# Mutating a minibinder against GTP cyclohydrolase III

The target was GTP cyclohydrolase III from Candidatus Hadarchaeia.

Target sequence, possibly a single domain: MRKIQITVIQVDCYGPWTVTPSPKPESELQILQSRLYADLQEKFSSLGGLVFQARQDNMLAISNGLTMEDHRRIQMEIVERFPVTVSMGVGCAEKPYDAQVAATLALQSTGSSRNPDRKSKLAGTTVVPPDEDWVEIVHMDVNHSTLLTDTKPIYETQLLINEILTFLMKRMLRHGGMVFYMGGDNFMAVSNGIDEKVLIEILKDLKLELGVEMKAGLGKARRAANAAKLASQALHEIRSGKSRTNIIVKCED

Starting binder: MSEEEKKAIEEMIEKILRFAFAVELSFPDEESKEIFLRILQVALDVYVYILDLVENEEEKAEVKKVVRKATDKVYKEQDEYKRKRS

This is the structural model for those sequences.
Amino acid sequence: MRKIQITVIQVDCYGPWTVTPSPKPESELQILQSRLYADLQEKFSSLGGLVFQARQDNMLAISNGLTMEDHRRIQMEIVERFPVTVSMGVGCAEKPYDAQVAATLALQSTGSSRNPDRKSKLAGTTVVPPDEDWVEIVHMDVNHSTLLTDTKPIYETQLLINEILTFLMKRMLRHGGMVFYMGGDNFMAVSNGIDEKVLIEILKDLKLELGVEMKAGLGKARRAANAAKLASQALHEIRSGKSRTNIIVKCED
Amino acid sequence: MSEEEKKAIEEMIEKILRFAFAVELSFPDEESKEIFLRILQVALDVYVYILDLVENEEEKAEVKKVVRKATDKVYKEQDEYKRKRS
């Protein structure tokens, strides 16, 4: 039974930290959040995972292939590099949303993020056996994006990007998928179990409702890093004109 | 921090980590895996506690450097042990 593994990552005691010993300037908080995300991305990706920002003090990772020991080692490295610690919950399911729910419940079982005793806690389950590891990722971008960016003030473009993100998040969630903004006009979805027909209809509806055309590359693999690479390669083939479709699928052998 | 204090922290972390791996290697069942992860939690708890006791940022950096040295050493030993037995 093919399963995705999701790790929910939450900063411990973040609220209290922001005001101890005295309120920290917003620039310091933004620097911490950016550095923490970058470090977690480096650590998870070195083991074949992929991290997404969910909220400033919460992140989600596709963590297929990472053991509970790997998570402990990452937690130790965070203690070394940052003035905060992170607790993690690990969950597995066929659908990404369900895996995220399982991971959230595992994290919550370790206590509240405001509990001073919750520091570097870890709970949950990994995919077992390893041949059940499976990750499906969609990489999407906007057709004719330079026309949009070149004719609008930056903030107006950002508003449109947020409208697209919200639309995609809502539609993919109906099928157990999750969507993340990746910068520029690029979006990624964790899409295990969502077939091409569903994706085609979502993108068609997006064009009808927002006037935006998108193209999509689907990547499927045992690890997030490779699934993302395959998705991006598929998207590149559409951009270069090697395919006349707006969707290409690539699957690891 | 004195060199004696730094060495004591290094050796303590090394001992906790080596004990965790000894449990993992000696008892390859699911119950022993849970115990292994709990011992790793103890190492994390000790590390965080030491950092909370040290208020000077320069001394915290010294503790972090020493703990990094200890963890790198033990994990290198474990990686070499597993490779030789494969």
């Amino acid at each position: 039974m093919r399963k995705i593994q999701i790790t929910v990552i939450q900063v411990d005691c973040y609220g209290p930290w922001t005001v101890t010993p005295s309120p920290k300037p917003e620039s310091e908080l933004q620097i911490l959040q950016s550095r923490l995300y970058a470090d977690l991305q480096e650590k998870f990706s070195s083991l074949g995972g992929l991290v997404f920002q969910a909220r400033q003090d919460n992140m989600l990772a596709i963590s297929n292939g990472l053991t509970m020991e790997d998570h402990r080692r990452i937690q130790m490295e965070i203690v070394e590099r940052f003035p905060v610690t992170v607790s993690m919950g690990v969950g597995c399911a066929e659908k990404p949303y369900d895996a995220q729910v399982a991971a959230t419940l595992a994290l919550q079982s370790t206590g509240s993020s405001r509990n001073p005793d919750r520091k570097s806690k870890l709970a949950g389950t990994t995919v077992v056996p390893p041949d059940e590891d499976w990750v499906e990722i969609v990489h999407m971008d906007v057709n004719h994006s330079t026309l949009l960016t070149d004719t609008k003030p930056i903030y107006e473009t950002q508003l449109l990007i947020n409208e697209i993100l919200t639309f995609l998040m809502k539609r993919m969630l109906r099928h157990g998928g999750m969507v993340f903004y990746m910068g520029g006009d690029n979006f990624m979805a964790v899409s295990n179990g969502i077939d091409e027909k569903v994706l085609i209809e979502i993108l068609k509806d997006l064009k009808l409702e927002l006037g935006v055309e998108m193209k999509a590359g689907l990547g499927k693999a045992r690890r997030a890093a490779n699934a993302a690479k395959l998705a991006s390669q598929a998207l590149h083939e559409i951009r270069s004109g090697k395919s006349r479709t707006n969707i290409i699928v690539k699957c690891e052998d | 921090m004195s060199e004696e204090e730094k060495k004591a922290i290094e050796e303590m972390i090394e001992k906790i980590l080596r004990f965790a791996f000894a449990v993992e290697l000696s008892f390859p069942d699911e119950e022993s895996k849970e115990i292994f992860l709990r011992i790793l939690q103890v190492a994390l708890d000790v590390y965080v506690y030491i950092l909370d006791l040290v208020e000077n940022e320069e001394e915290k950096a010294e503790v972090k450097k020493v703990v990094r040295k200890a963890t790198d050493k033990v994990y290198k030993e474990q990686d070499e042990y597993k490779r030789k037995r494969s």

Every structure and every effect on binding described here was computed, not measured.

## Step 1: Q41Y/L44N/K64N

Under Q41Y/L44N/K64N, the predicted interface became far weaker, and the starting design remained the incumbent, the best so far. Binder Q41 had hydrogen-bonded to target R72 and the S120 backbone, binder L44 had rested against target Q75, M76 and S120, and binder K64 had hydrogen-bonded to the backbone of target E80. The variant could not be placed reliably, and the blame could not be divided among its mutations.

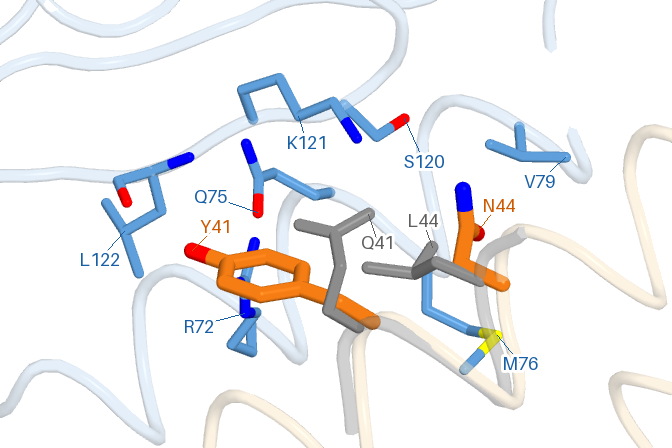
Q41Y and L44N overlaid on the earlier pose near target R72, Q75, M76 and S120, with old side chains gray, new ones orange and target residues blue. These views use one predicted model apiece and draw its polar contacts as dashes; the text counts only contacts that most of the models share.

## Step 2: K15S

With K15S, the binder was predicted to hold the target about as tightly as the incumbent, which stayed in place. Neither lysine nor serine at this helix 1 position made lasting contact with the target, which probably explained the indifference.

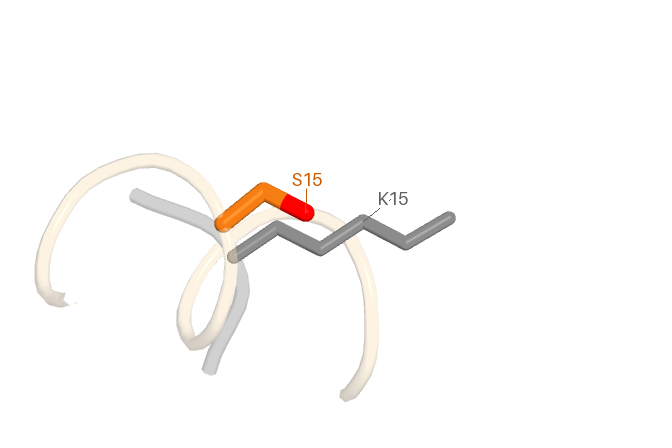
K15S, with no target residue close enough to be drawn.

## Step 3: K64R

For K64R, predicted binding deteriorated sharply relative to the incumbent, and the mutation was dropped. The lysine, on binder helix 3, had lain against target E80 and donated a hydrogen bond to its backbone. Arginine kept the positive charge, yet no dependable binding arrangement emerged. Charge alone therefore seemed insufficient; the site may have suited lysine's compact amino group better than a broad guanidinium.

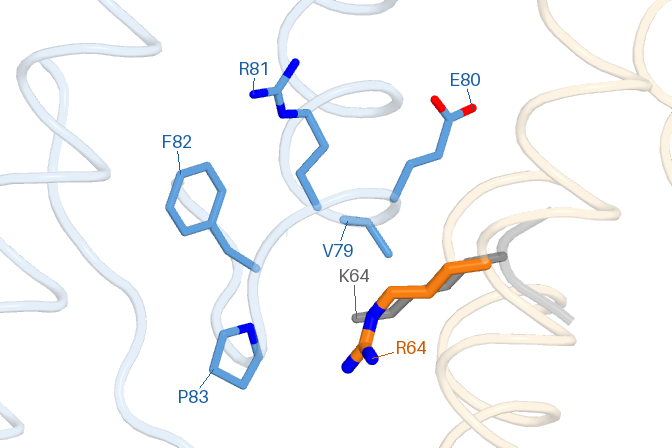
K64R near target V79, E80, R81 and F82.

## Step 4: L25N/Q41E/T71V

Upon L25N/Q41E/T71V, the complex was predicted to form less readily, so the incumbent stood. On binder helix 2, E41 made salt bridges with target R72 and K121 but gave up glutamine's hydrogen bond to the S120 backbone. Binder position 25 had no stable target contact either way, V71 met target M76 as threonine had, and binder D72 gained a salt bridge with target R73 while binder F21 left target E69. The new ion pairs may not have repaid the lost hydrogen bond, though no mutation was isolated.

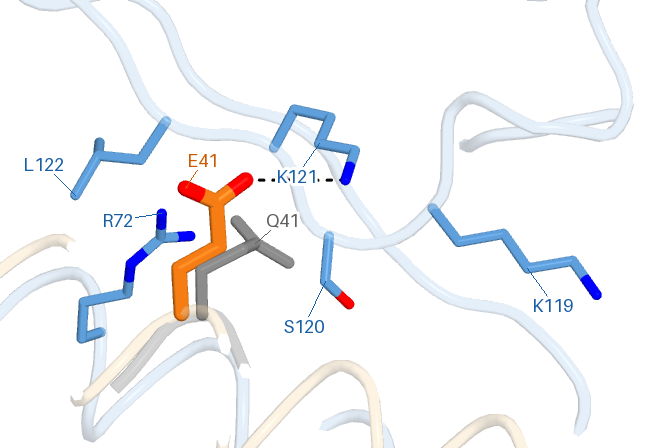
Q41E near target R72, S120 and K121.

## Step 5: K64D

The computed effect of K64D on binding, judged against the incumbent, was a large reduction, and it was discarded. The variant's position on the target was too uncertain to read. Aspartate is short, negative and unable to donate lysine's hydrogen bond to the backbone of target E80. Together with step 3, this suggested a need for lysine specifically.

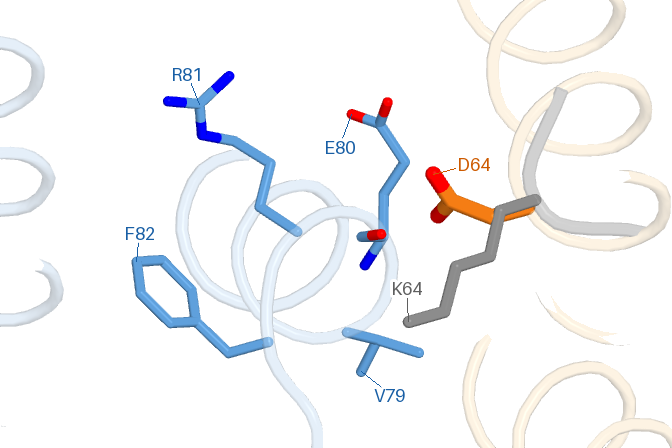
K64D overlaid on the earlier pose near target V79, E80 and R81.

## Step 6: L37K/L44R/R68M

Under L37K/L44R/R68M, the modelled interface became much weaker, and nothing was kept. Binder L37 had leaned on target M68, binder L44 had sat against target Q75, M76 and S120, and binder R68 had formed salt bridges with target E77 and E80. No trustworthy complex emerged. Putting charges at hydrophobic contacts and removing a charge that faced acidic residues were both plausible causes.

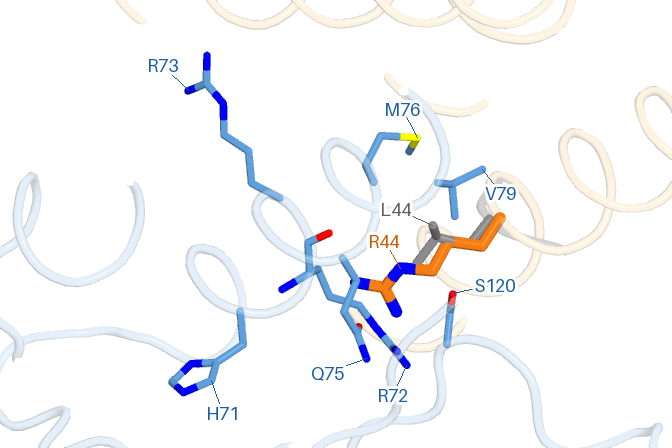
L44R overlaid on the earlier pose near target R72, Q75, M76 and S120.

## Step 7: E24K/D52E

With E24K/D52E, the binder was predicted to grip the target more tightly, and it became the incumbent. On binder helix 1, E24 had sat close to the like charge of target E69; K24 formed a salt bridge with it instead. On helix 2, E52 preserved aspartate's salt bridge with target K119. Binder F21 and T71 lost contact with target E69 and M76, respectively. Turning repulsion into attraction was the likeliest benefit, but neither mutation was tested alone.

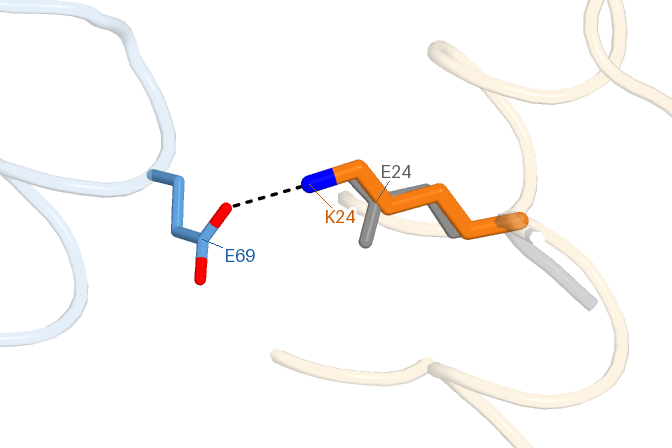
E24K beside target E69.

## Step 8: V48I

For V48I, predicted binding improved on the incumbent, and the mutation was carried forward. The valine on binder helix 2 had touched target V79, whereas isoleucine also reached T85 and K119. Binder F21 and T71 regained the contacts lost in step 7. Isoleucine keeps valine's branched shape and adds one carbon, which probably filled spare room against the target.

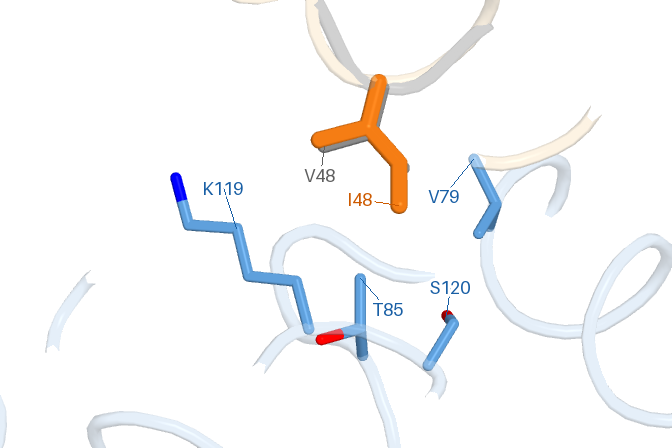
V48I near target V79, T85 and K119.

## Step 9: R38E/Q41E/Q78Y

Upon R38E/Q41E/Q78Y, the complex was expected to form less readily, and the incumbent was retained. Binder E41 again traded glutamine's hydrogen bonds for salt bridges with target R72 and K121, and binder F21 again slipped off target E69. Binder position 38 made no persistent target contact before or after, while Y78 only grazed target E69. The echo of step 4 cast suspicion on Q41E.

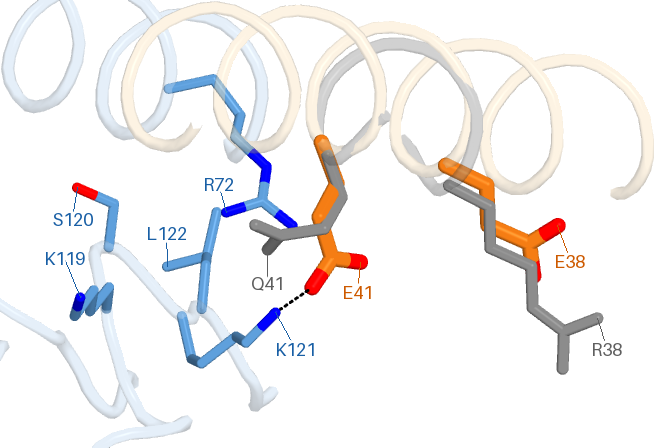
Q41E and R38E with target R72, S120 and K121.

## Step 10: E10Q/L44S/Y75K

The predicted effect of E10Q/L44S/Y75K was a steep reduction in binding, leaving the incumbent unchanged. Binder E10 had no regular partner on the target, and the variant could not be positioned with confidence. Serine probably left a gap where binder L44 had met target Q75, M76 and S120, while lysine put a positive charge where binder Y75 had lain against positive target R73. Either could have been costly.

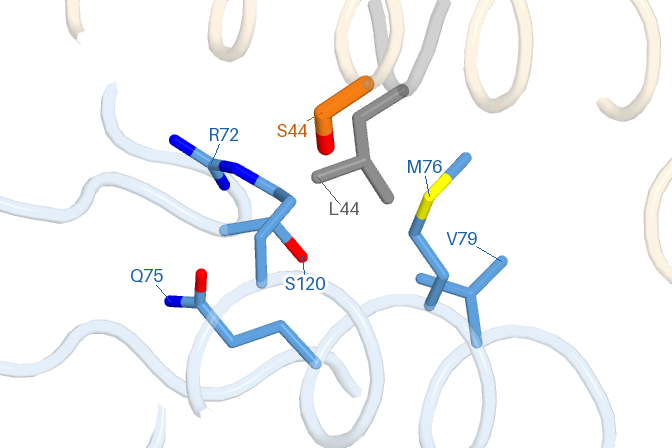
L44S near target Q75, M76 and S120.

## Step 11: Q41E/E52D/S86R

Under Q41E/E52D/S86R, the computed interface became weaker, and the variant was set aside. Binder E41 repeated its earlier trade, D52 still paired with target K119, and position 86 at the binder's tail remained without a stable contact. Binder F21 lost target E69 and binder L44 lost target Q75, although binder K64 gained a hydrogen bond to the target V79 backbone. Q41E had now accompanied three setbacks, always with other mutations, suggesting that glutamine's amide suited this site better than a carboxylate.

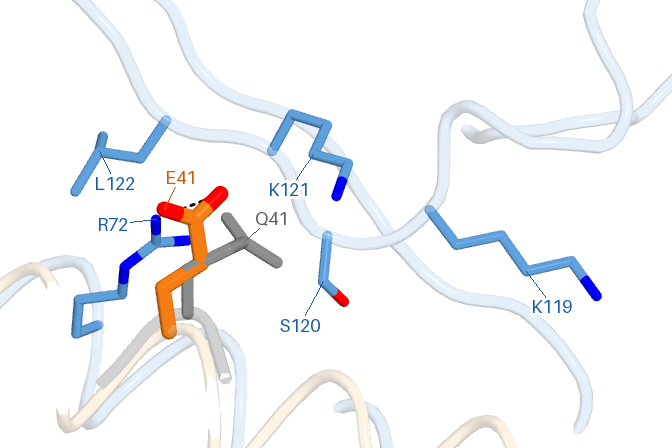
Q41E with target R72, K119, S120 and K121.

## Step 12: E52D/R68E/Y75F

With E52D/R68E/Y75F, the binder was predicted to hold the target far more loosely, and the incumbent survived. No reliable geometry was available. Aspartate at binder position 52 had previously paired with target K119, and Y75F removed only a hydroxyl from the ring beside target R73. R68E seemed the strongest suspect, since it replaced the salt-bridge partner of target E80 with a like charge.

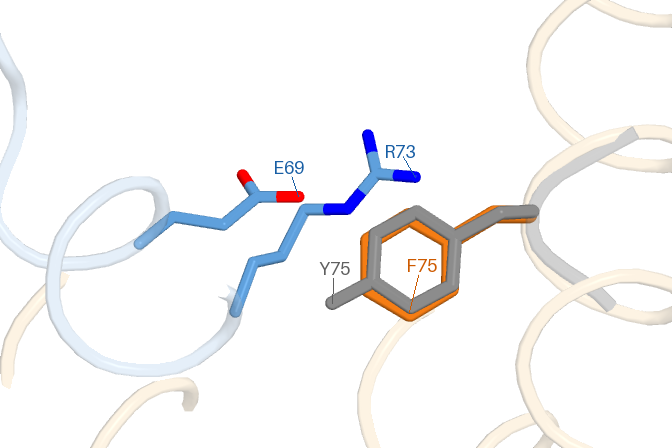
Y75F overlaid on the earlier pose near target E69 and R73.

## Step 13: R68V

For R68V, modelled binding deteriorated greatly, and the mutation was rejected. Valine on binder helix 3 still touched target E80 but could not form arginine's salt bridge. Nearby, binder K64 moved its hydrogen bond from the backbone of target E80 to that of F82, and binder Y47 exchanged target M76 for E80. This single mutation showed that R68 mattered, probably by anchoring this end of the interface.

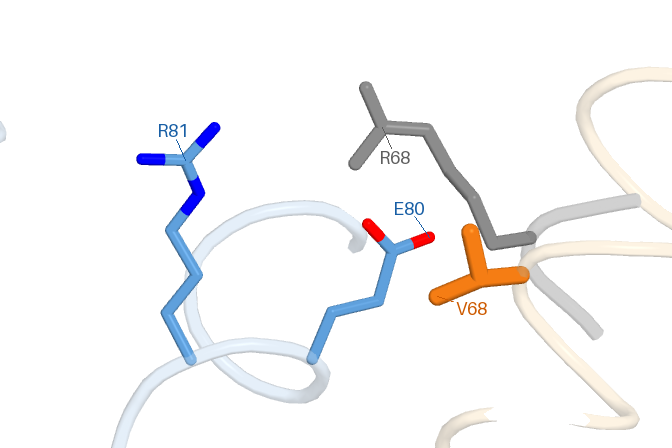
R68V near target E80 and R81.

## Step 14: F36A/T71V/Q78Y

Upon F36A/T71V/Q78Y, the complex was predicted to form more readily, and this variant became the incumbent. On binder helix 2, A36 gave up phenylalanine's contact with target E69. On helix 3, V71 stayed against target M76, offering a methyl in place of a hydroxyl, and Y78 brushed target E69.

Binder L17, K24 and L44 gained close contacts with target M76, E69 and R72, respectively, while binder Y47 lost target M76 and binder I48 lost target T85. Removing a bulky ring may have let the helices settle differently. T71V and Q78Y had each appeared in a losing variant, but alongside Q41E, so the credit belonged to the combination.

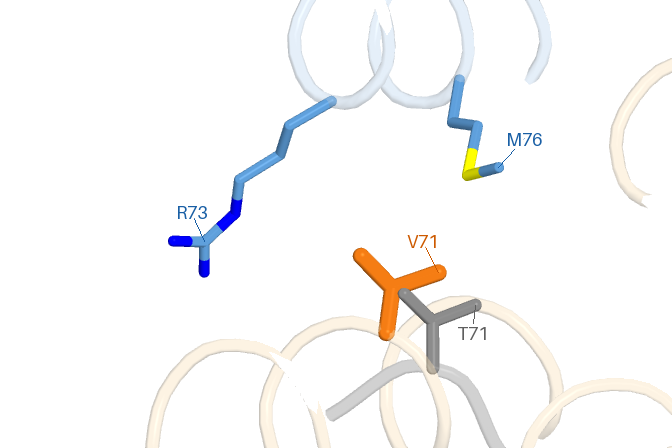
T71V near target R73 and M76.

## Step 15: L40I/R68K

The expected effect of L40I/R68K on binding was a reduction, so neither mutation was adopted. Binder L40 had touched target E69 and R72, but isoleucine reached only R72. Binder K68 kept the salt bridge with target E80, yet binder K64 lost its hydrogen bond there and binder L17 left target M76. Binder I48 regained target T85, and target R73 switched partners from binder D72 to D79. Even these conservative changes in branching and reach appeared to disturb the fit.

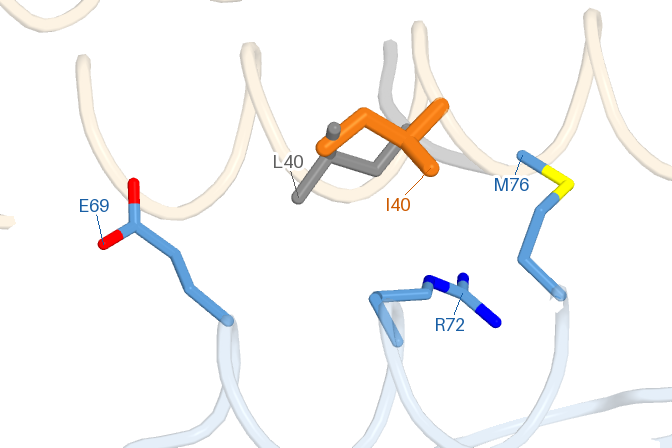
L40I near target E69, R72 and M76.

## Step 16: Y47E

Under Y47E, the predicted interface became far weaker, and the incumbent held. Like tyrosine, glutamate on binder helix 2 touched target V79, but it brought a negative charge close to target E80. Binder K64 shifted from the backbone of target E80 to that of F82, and binder I48 and F21 lost target V79 and E69, respectively. New contacts from binder L40 and D79 did not compensate. Repulsion and the missing aromatic ring probably both contributed.

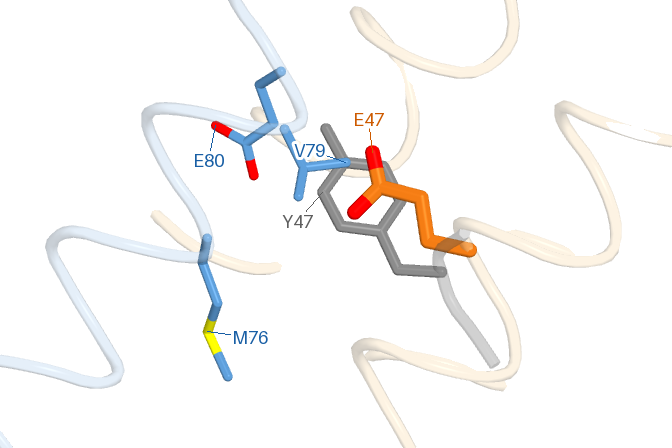
Y47E near target M76, V79 and E80.

## The resulting design

The best design came from step 14 and carried E24K/F36A/V48I/D52E/T71V/Q78Y. It was predicted to bind far better than the start, with a confidently modelled interface.

Final binder: MSEEEKKAIEEMIEKILRFAFAVKLSFPDEESKEIALRILQVALDVYIYILELVENEEEKAEVKKVVRKAVDKVYKEYDEYKRKRS

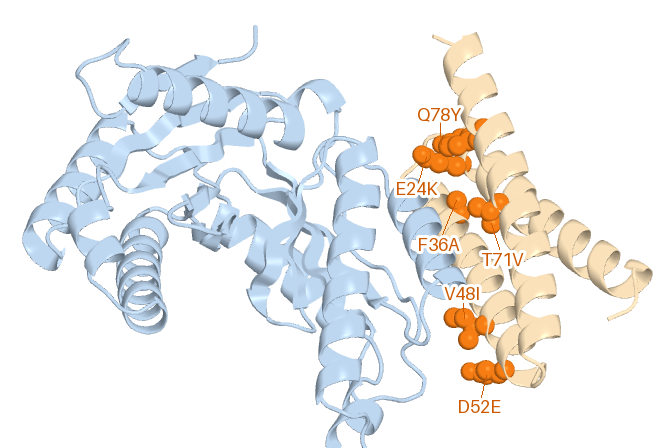
The whole final complex, with the target pale blue, the binder pale orange and side chains that differ from the start as orange spheres.

## What the target wanted

The predictions favored a hydrophobic stripe on binder helix 2, with L37, L40, L44, Y47 and I48 covering target M68, R72, M76 and V79. Isoleucine outperformed valine at binder position 48. Binder L17 and V71 added nonpolar contact with target M76, and the rings of binder F21 and Y75 lay against target E69 and R73, respectively.

Around that stripe, the predictions favored specific polar partners on the binder: lysine at 24 for target E69, glutamine at 41 for target R72 and the S120 backbone, an acid at 52 for target K119, and lysine at 64 with arginine at 68 for target E80.

The clearest changes to avoid were arginine or aspartate at binder position 64, valine at 68 and glutamate at 47, all near target E80. With less certainty, because other mutations came along, the predictions also disfavored polar or charged replacements for binder L44 and glutamate at position 41, despite its added salt bridges.